The target was a metalloregulator ArsR/SmtB family transcription factor from Nicoliella spurrieriana.

Target sequence: MLSNINRLKILYLLDGQALSVNQIAEAIQLEQSAVSHQLKILRDFQLVNVNQVGKNKEYQVDDPHIFDIINEAVEHSDHVMRGVEHGK

Starting nanobody, numbered sequentially along the chain: QVQLVESGGGLVQVGGSLRLSCVVSGSASSNNSLGWYRQAPGKRREMVADIFRKLFELYAGSVKGRFTISRDNAKKTSYLQMNNVKPEDTGVYYCRLKGGYPYWGQGTQVTVSS

Backbone model:
């Protein structure tokens, strides 16, 4: 789930704001269809939600605890890389 | 506890440049992502730029190509370089630690004049 860089970008982009597919696509430099696909995955895992704002749909992070998980995974990855550097 | 202090705001002419700074102090457990936001009177606060470790930077479409986010880890400082500023860039600019408790700075005013 979180190993995809584009999903990671979308999550951090939506932290603290709600954006449309067009705005997300422009920000991460990805086609709207690819962004929509990633948003569907994120919605299926209940990581983002969508609201109707006027005639547009806007997405936002549903539960910010996902960032605690990301922070732990990043810190674990750093520890593993340091171990590899010492020849073990 | 974490504190963020923005500086560098002020008056700038349309088409001009301005560099904002955000100094992060305190013992944060993690500082993977830092974002710059702005809020004009009567509008929602909007993300301007985000930087995640050494992996990526993100920009709102309205500032892409004109603004650059960066950081100096040794100085615990993030910079927002604003070039070719427009009247719609006027507002209070805030920095924020992202991906956790939303530590915010107090903001710095940027006013773009013609």
């Amino acid at each position: 789930m979180l190993s995809n860089i584009n999903r990671l970008k979308i999550l951090y982009l939506l932290d603290g704001q709600a954006l449309s597919v067009n705005q997300i696509a422009e920000a991460i430099q990805l086609e709207q269809s690819a962004v929509s696909h990633q948003l569907k995955i994120l919605r299926d895992f209940q990581l983002v939600n969508v609201n109707q704002v006027g005639k547009n749909k806007e997405y936002q992070v549903d539960d910010p605890h996902i960032f605690d998980i990301i922070n732990e995974a990043v810190e674990h990855s750093d520890h593993v890389m340091r171990g590899v550097e010492h020849g073990k | 506890q974490v504190q963020l202090v923005e500086s560098g705001g002020g008056l700038v002419q349309v088409g001009g440049s301005l560099r904002l700074s955000c100094v992060v102090s305190g013992s944060a457990s993690s500082n993977n992502s830092l974002g710059w936001y702005r809020q004009a009177p009567g509008k929602r606060r909007e993300m301007v730029a985000d930087i995640f470790r050494k992996l990526f930077e993100l920009y709102a479409g309205s500032v892409k190509g004109r603004f650059t986010i960066s950081r100096d880890n040794a100085k615990k400082t993030s910079y927002l370089q604003m070039n070719n500023v427009k009247p719609e860039d006027t507002g209070v600019y805030y920095c924020r630690l992202k991906g956790g408790y939303p530590y915010w700075g107090q903001g710095t005013q940027v006013t773009v004049s013609s």

All structures and outcomes here were computed, and none was confirmed by experiment.

Round 1 tried G100R in the nanobody's CDR3, which gave a better predicted binder. Glycine had only grazed target F67, whereas arginine lay against target H65 and hydrogen-bonded through its own backbone to target D68. The longer side chain probably helped by reaching more surface, although the pose also shifted, making and breaking contacts elsewhere. This design became the incumbent, the best so far and the basis for further swaps.

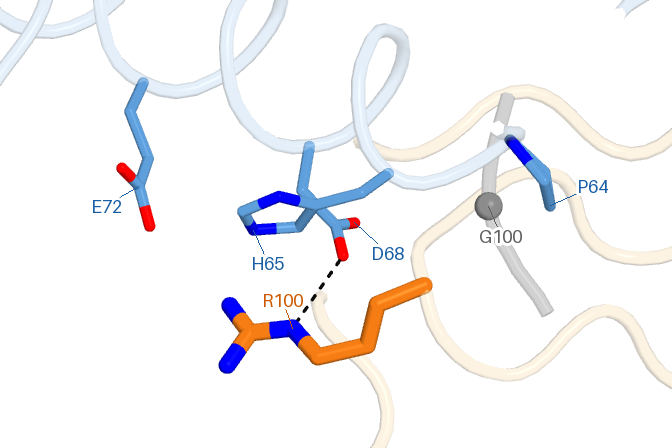
G100R near target H65 and D68, with the old binder laid onto the new pose, the old side chain gray, the new one orange and target residues blue. Throughout, dashed lines are the polar contacts of just the one model drawn; the text counts only contacts that most of the models share.

The pair L58F/K98R, in round 2, was superior by the score. In CDR2, F58 kept leucine's contacts with target K9, Y12 and L13 and extended to I28. In CDR3, R98 retained lysine's salt bridge to target D15 and added hydrogen bonds to Y12 and to the backbone of Y12 and D15. A larger hydrophobic face and arginine's extra hydrogen-bond donors were both plausible contributors. Both swaps were carried forward.

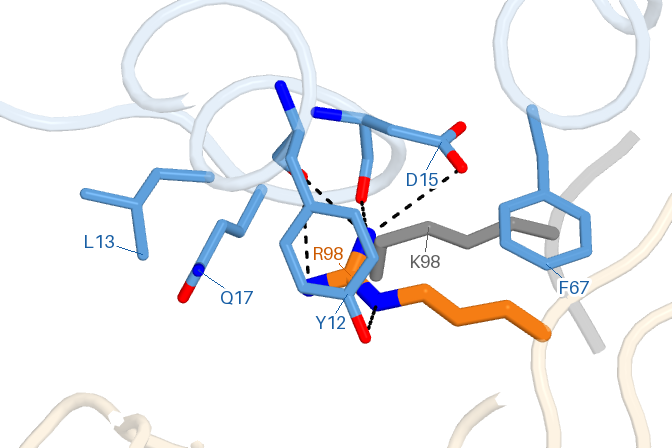
K98R beside target Y12, D15 and F67.

In round 3, F58Y/R100H was predicted to bind far more weakly than the incumbent. Y58 held on to target L13 but lost K9, Y12 and I28, while H100 gave up the hydrogen bond arginine had been making to target H65 and rested against D68. The pose moved too. A hydroxyl may have been unwelcome on a largely hydrophobic patch, but either swap could have caused the loss.

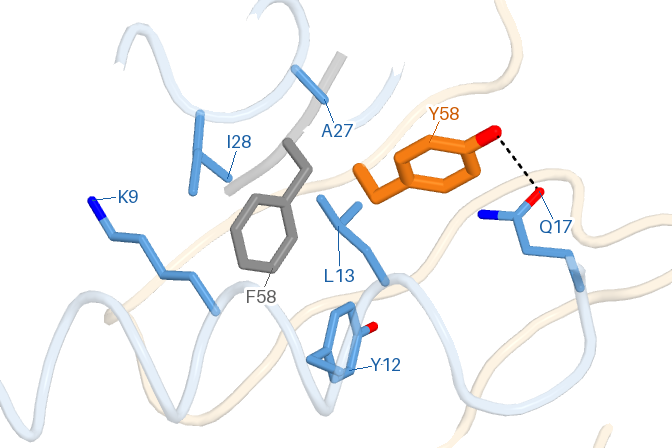
F58Y with target K9, Y12, L13 and I28.

Round 4 combined F56Y/F58L/G99S and produced a much poorer predicted binder. The incumbent's F56, in CDR2, had covered target I5, L8, K9 and Y12, adjoining the patch under F58, while G99 in CDR3 had merely brushed target P64 and F67. The variant could not be placed reliably on the target, so its contacts could not show which swap was responsible.

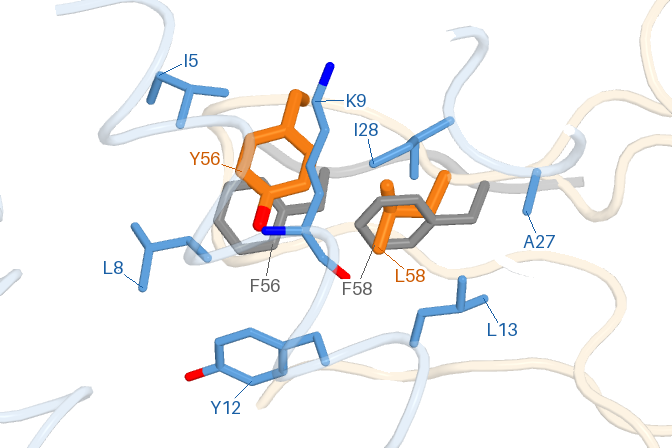
F56Y and F58L with target I5, L8, K9, Y12, L13 and I28.

Y59I, a CDR2 swap in round 5, was inferior by the score. Tyrosine had only skimmed target E26 and A27, and isoleucine made no lasting contact. Yet the pose shifted, and binder F56 came away from target I5 and L8. The tyrosine may have supported the neighboring binding residues indirectly.

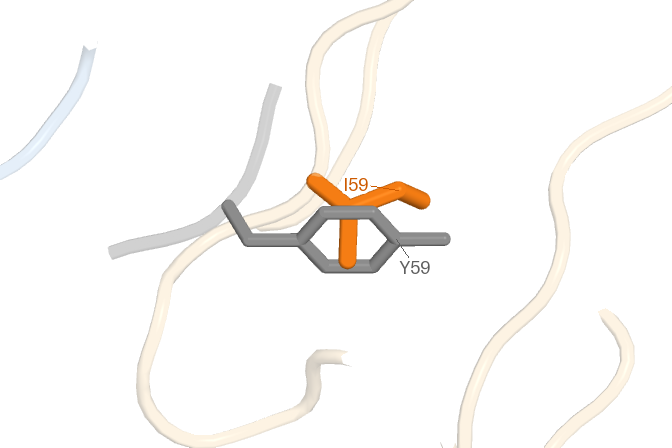
Y59I, with no target residue near enough to be drawn.

Round 6 tested F56Y alone, and predicted binding was much weaker. Of phenylalanine's partners, target I5, L8, K9 and Y12, tyrosine kept only K9, and the binder settled differently. Burying a hydroxyl is costly without a hydrogen-bond partner, which may explain why this nonpolar stretch of helix preferred the plain ring. This swap could by itself have accounted for the setback in round 4.

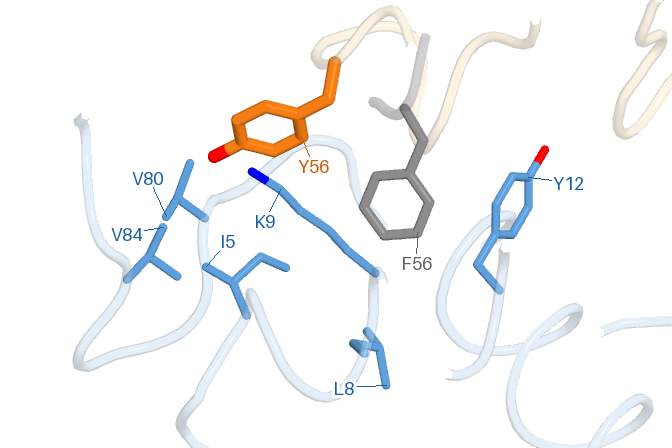
F56Y beside target I5, L8, K9 and Y12.

With Y59A, round 7 gave a design far inferior by the score. No trustworthy pose emerged. Losing tyrosine's faint contact with target E26 and A27 hardly explained so large an effect, which again suggested a role in supporting the nanobody's own binding surface.

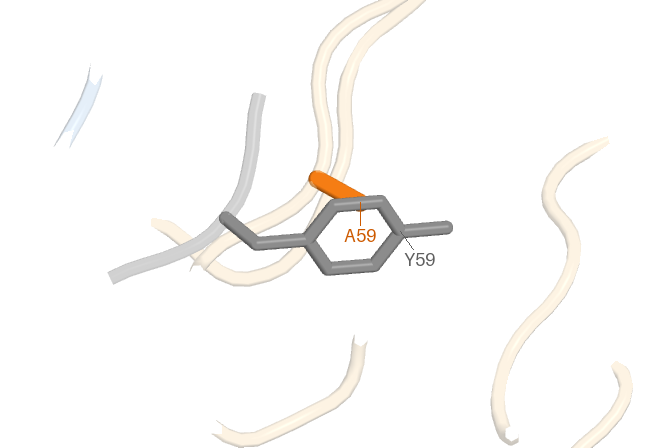
Y59A, with no target residue within drawing range.

F56N, in round 8, made a far poorer predicted binder. A small polar amide replaced the ring that had spanned target I5, L8, K9 and Y12, and the placement of the binder became uncertain. Together with the tyrosine result, this suggested that position 56 needed a substantial side chain without a polar tip.

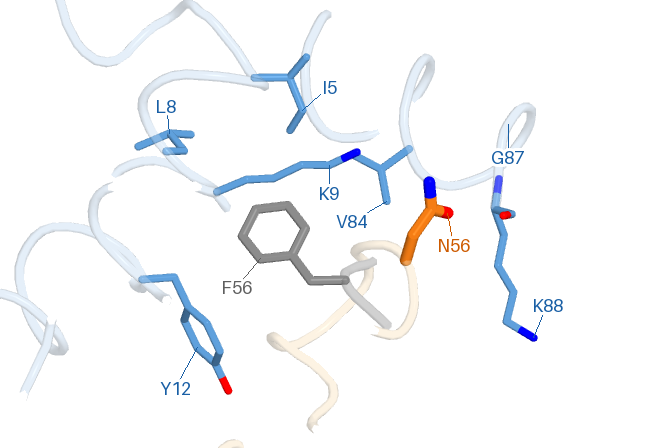
F56N laid onto the earlier design's pose, near target I5, L8, K9 and Y12.

Round 9 brought K54G/E57A to CDR2, and the variant was predicted to bind more weakly. Neither position touched the target consistently before or after, so direct contacts did not explain the result. Nearby, binder F52 exchanged target F67 and N71 for K9 and I70, hinting at a change in how the loop sat.

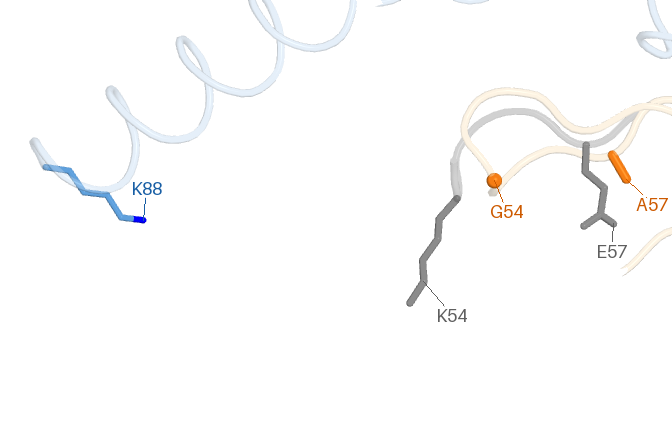
K54G and E57A, with target K88.

In round 10, S33T/F58L scored as far inferior to the incumbent. S33, in CDR1, had nestled against target Y12 and F67, and F58 had reached across K9, Y12, L13 and I28. The variant had no dependable pose. Threonine's extra methyl may have crowded the target's aromatic rings, or leucine may have covered too little, though it had been tolerated in the starting design.

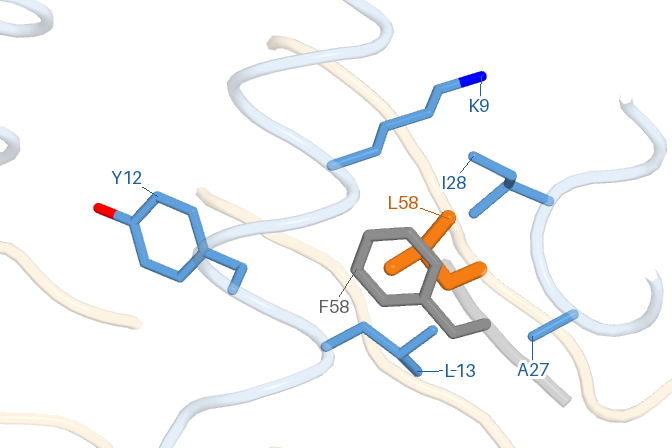
F58L with target K9, Y12, L13, A27 and I28.

Round 11 changed CDR2 with F52H/R53Y, yielding a much poorer predicted binder. F52 had touched target Y12, F67, N71 and V74, but the more polar histidine retained only Y12. R53 had formed a hydrogen bond to target N71 and a salt bridge to E75, and tyrosine found no stable partner. Hydrophobic packing and charge pairing were lost together, so their costs could not be separated.

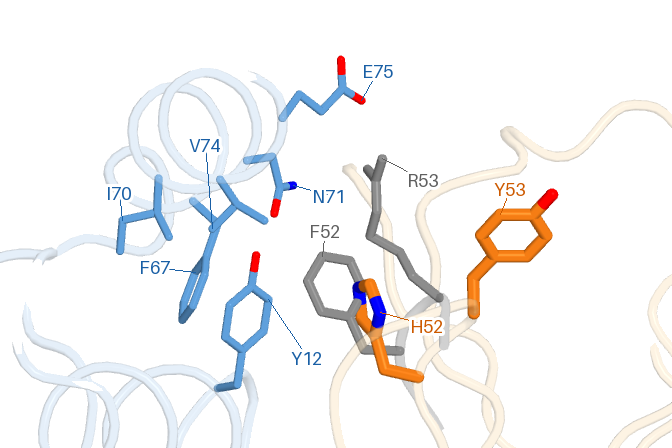
F52H and R53Y with target Y12, F67, N71, V74 and E75.

The swaps R53G/G99T, in round 12, were predicted to weaken binding greatly. Glycine removed the side chain that had engaged target N71 and E75, while threonine added a branched group near target P64 and F67. Lost charge pairing or crowding in CDR3 could have been the cause, but the modelled pose was too uncertain to tell.

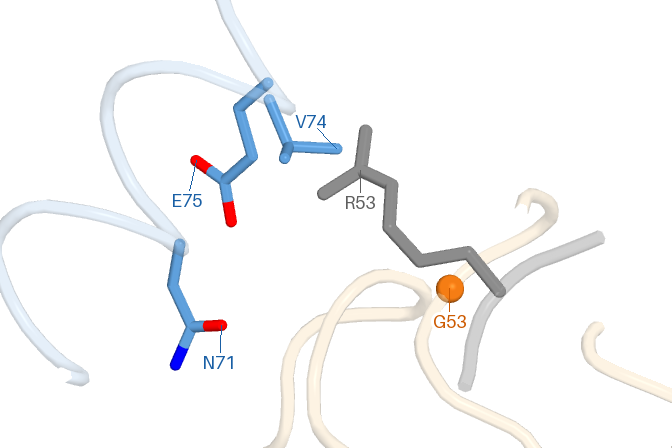
R53G near target N71, V74 and E75.

Round 13 introduced N32D/F52M/F58W, which was far inferior by the score. N32, in CDR1, had made no regular contact, whereas both phenylalanines had packed extensively, on either side of target Y12. The variant added a negative charge, replaced one ring with a flexible chain and enlarged the other. With no credible pose, none of these could be singled out.

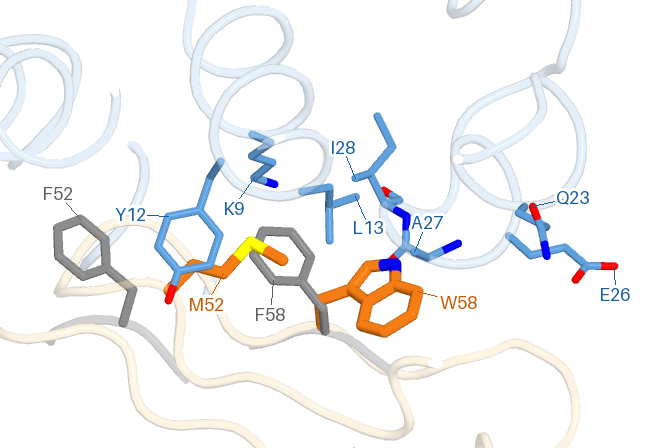
F58W and F52M laid onto the earlier design's pose, with target K9, Y12, L13 and I28.

In round 14, N32I/S33G/G99S was predicted to bind more tightly. Where asparagine had made no steady contact, I32 packed against target Y12, F67, I70 and N71, a mostly hydrophobic surface suited to isoleucine. G33 gave up serine's packing and only grazed Y12, perhaps leaving room for its neighbor, while S99 lightly touched target F67. The backbone of binder I51 also gained a hydrogen bond to target Y12. I32 looked like the main contributor, but it was not tested alone. All three swaps entered the new incumbent.

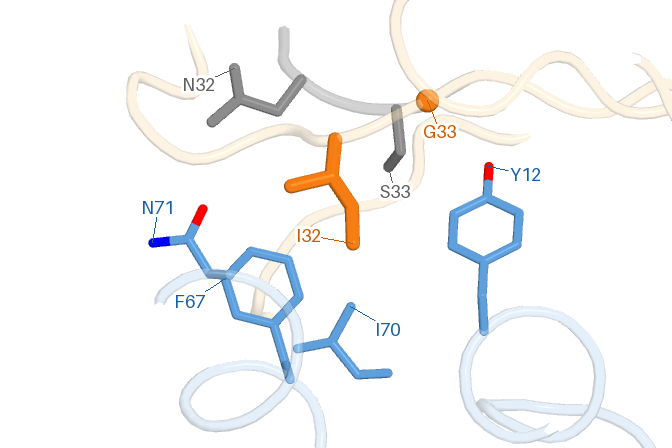
N32I and S33G with target Y12, F67, I70 and N71.

Round 15 tried R53L/F56M/F58M, a poorer predicted binder than this incumbent. R53 had by then been packing on target V74 and pairing with D78, and leucine lost the salt bridge and most of the packing. M56 preserved phenylalanine's contacts with target I5 and K9, but M58 kept only K9 and Y12, releasing L13, A27 and I28. The contacts pointed toward positions 53 and 58 without proving either responsible.

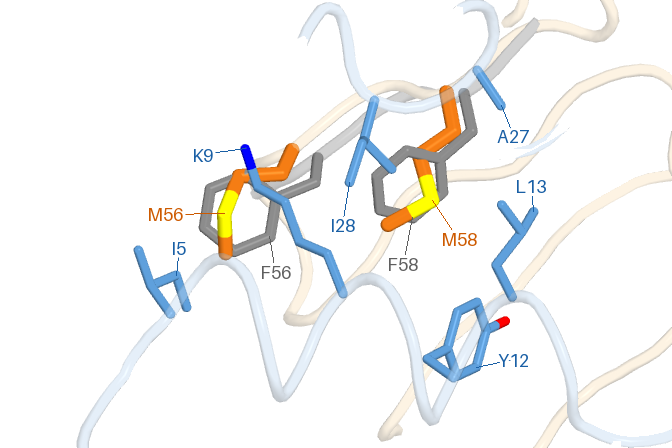
F56M and F58M with target I5, K9, Y12, L13, A27 and I28.

S30N, in round 16, left predicted binding about the same. This CDR1 serine had rested on target F67, and asparagine lightly touched F67 and N71. The position seemed tolerant of either small polar residue, and the incumbent was retained.

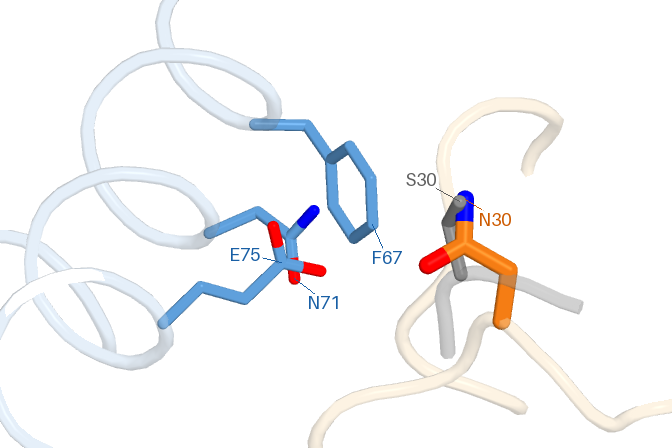
S30N near target F67, N71 and E75.

Round 17 altered CDR2 with D50R/I51L/F52V and was predicted to bind much more weakly. R50 gained a salt bridge to target D15 and hydrogen bonds to the backbone of Y12, L13 and D15. However, aspartate's packing and hydrogen bond with the Y12 side chain disappeared, as did the backbone hydrogen bond from position 51. V52 kept target Y12 but lost L8 and V74. The new polar contacts apparently could not make up for the poorer fit around Y12.

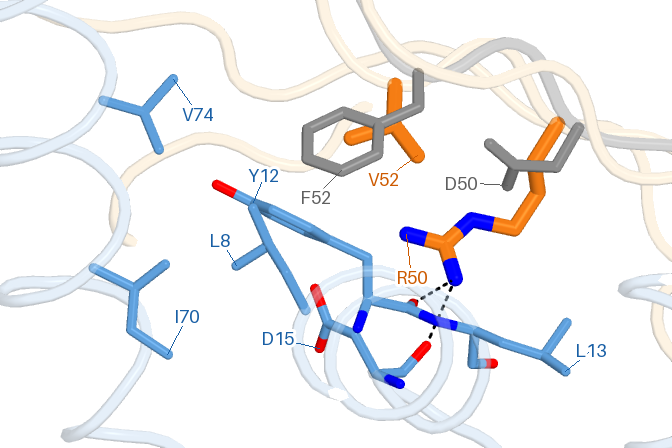
D50R and F52V with target L8, Y12, L13, D15 and V74.

I32V/Y59F/R96S, in round 18, gave a far poorer predicted binder. Although only one carbon smaller, V32 merely brushed target F67, where isoleucine had packed on Y12, F67, I70 and N71. In CDR3, S96 lost arginine's hydrogen bond to the backbone of target D15. F59 skimmed target E26 and A27 much as tyrosine had. Shorter reach at 32 and 96 was a plausible cause, though the swaps were not separated.

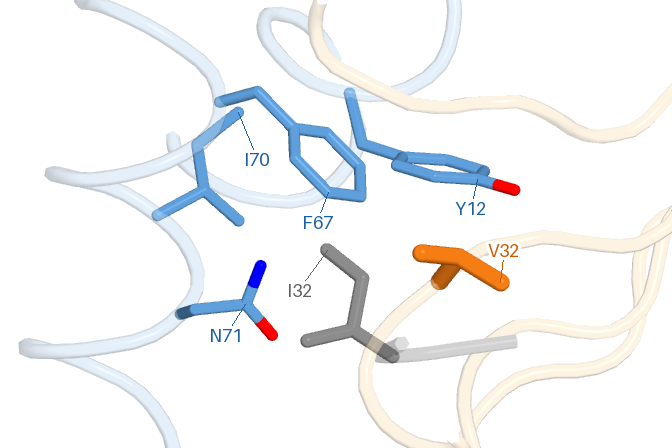
I32V with target Y12, F67, I70 and N71.

Round 19 tested F52L, which was roughly level with the incumbent by the score. Leucine kept the contacts with target Y12 and V74 and lost L8. In this setting, hydrophobic bulk seemed to matter more than an aromatic ring. The incumbent kept F52.

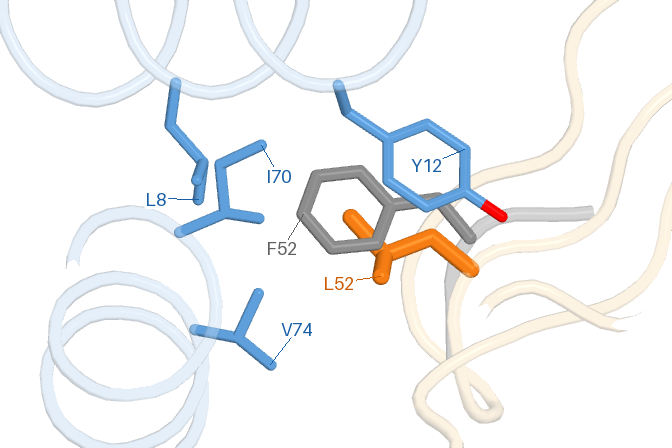
F52L with target L8, Y12, I70 and V74.

The best design overall was the one from round 14, carrying N32I/S33G/L58F/K98R/G99S/G100R. It was a far better predicted binder than the starting nanobody, and its interface was modelled with confidence.

Final sequence: QVQLVESGGGLVQVGGSLRLSCVVSGSASSNIGLGWYRQAPGKRREMVADIFRKLFEFYAGSVKGRFTISRDNAKKTSYLQMNNVKPEDTGVYYCRLRSRYPYWGQGTQVTVSS

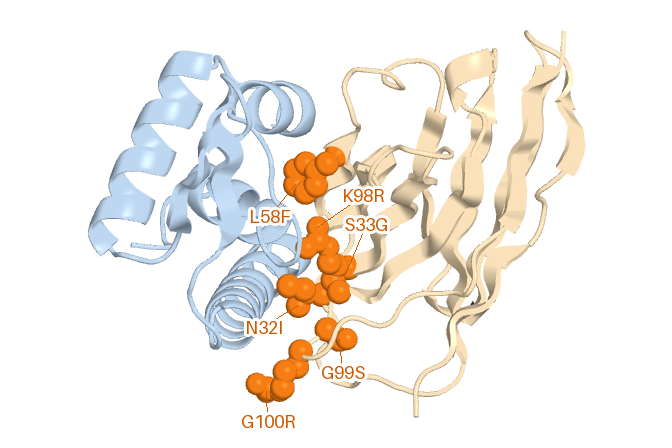
The whole final complex, with the target pale blue, the binder pale orange and side chains that differ from the start shown as orange spheres.

The predictions favored a binder that surrounded target Y12 and covered the hydrophobic helical surface on both sides of it. On one side, binder I32 reached target F67 and I70, with glycine beside it at 33, while position 52 met target V74 and accepted phenylalanine or leucine. On the other, binder F56 covered target I5 and K9, and F58 stretched from K9 to I28. Binder D50 and the backbone of I51 supplied hydrogen bonds to target Y12.

Around that core, the favored design used arginines. Binder R96 and R98 hydrogen-bonded to the target backbone around D15, R53 paired with target D78, R100 with D68, and framework R44 with E58. Of these, only the arginine at 100 was shown to help by a swap made alone.

The clearest things to avoid, according to the predictions, were tyrosine or asparagine at binder position 56 and isoleucine or alanine in place of Y59, despite its slight contact with the target. Replacing F58 or R53, shortening I32 or R96, and putting histidine, methionine or valine at 52 also accompanied weaker predicted binding, although always in combination with other swaps.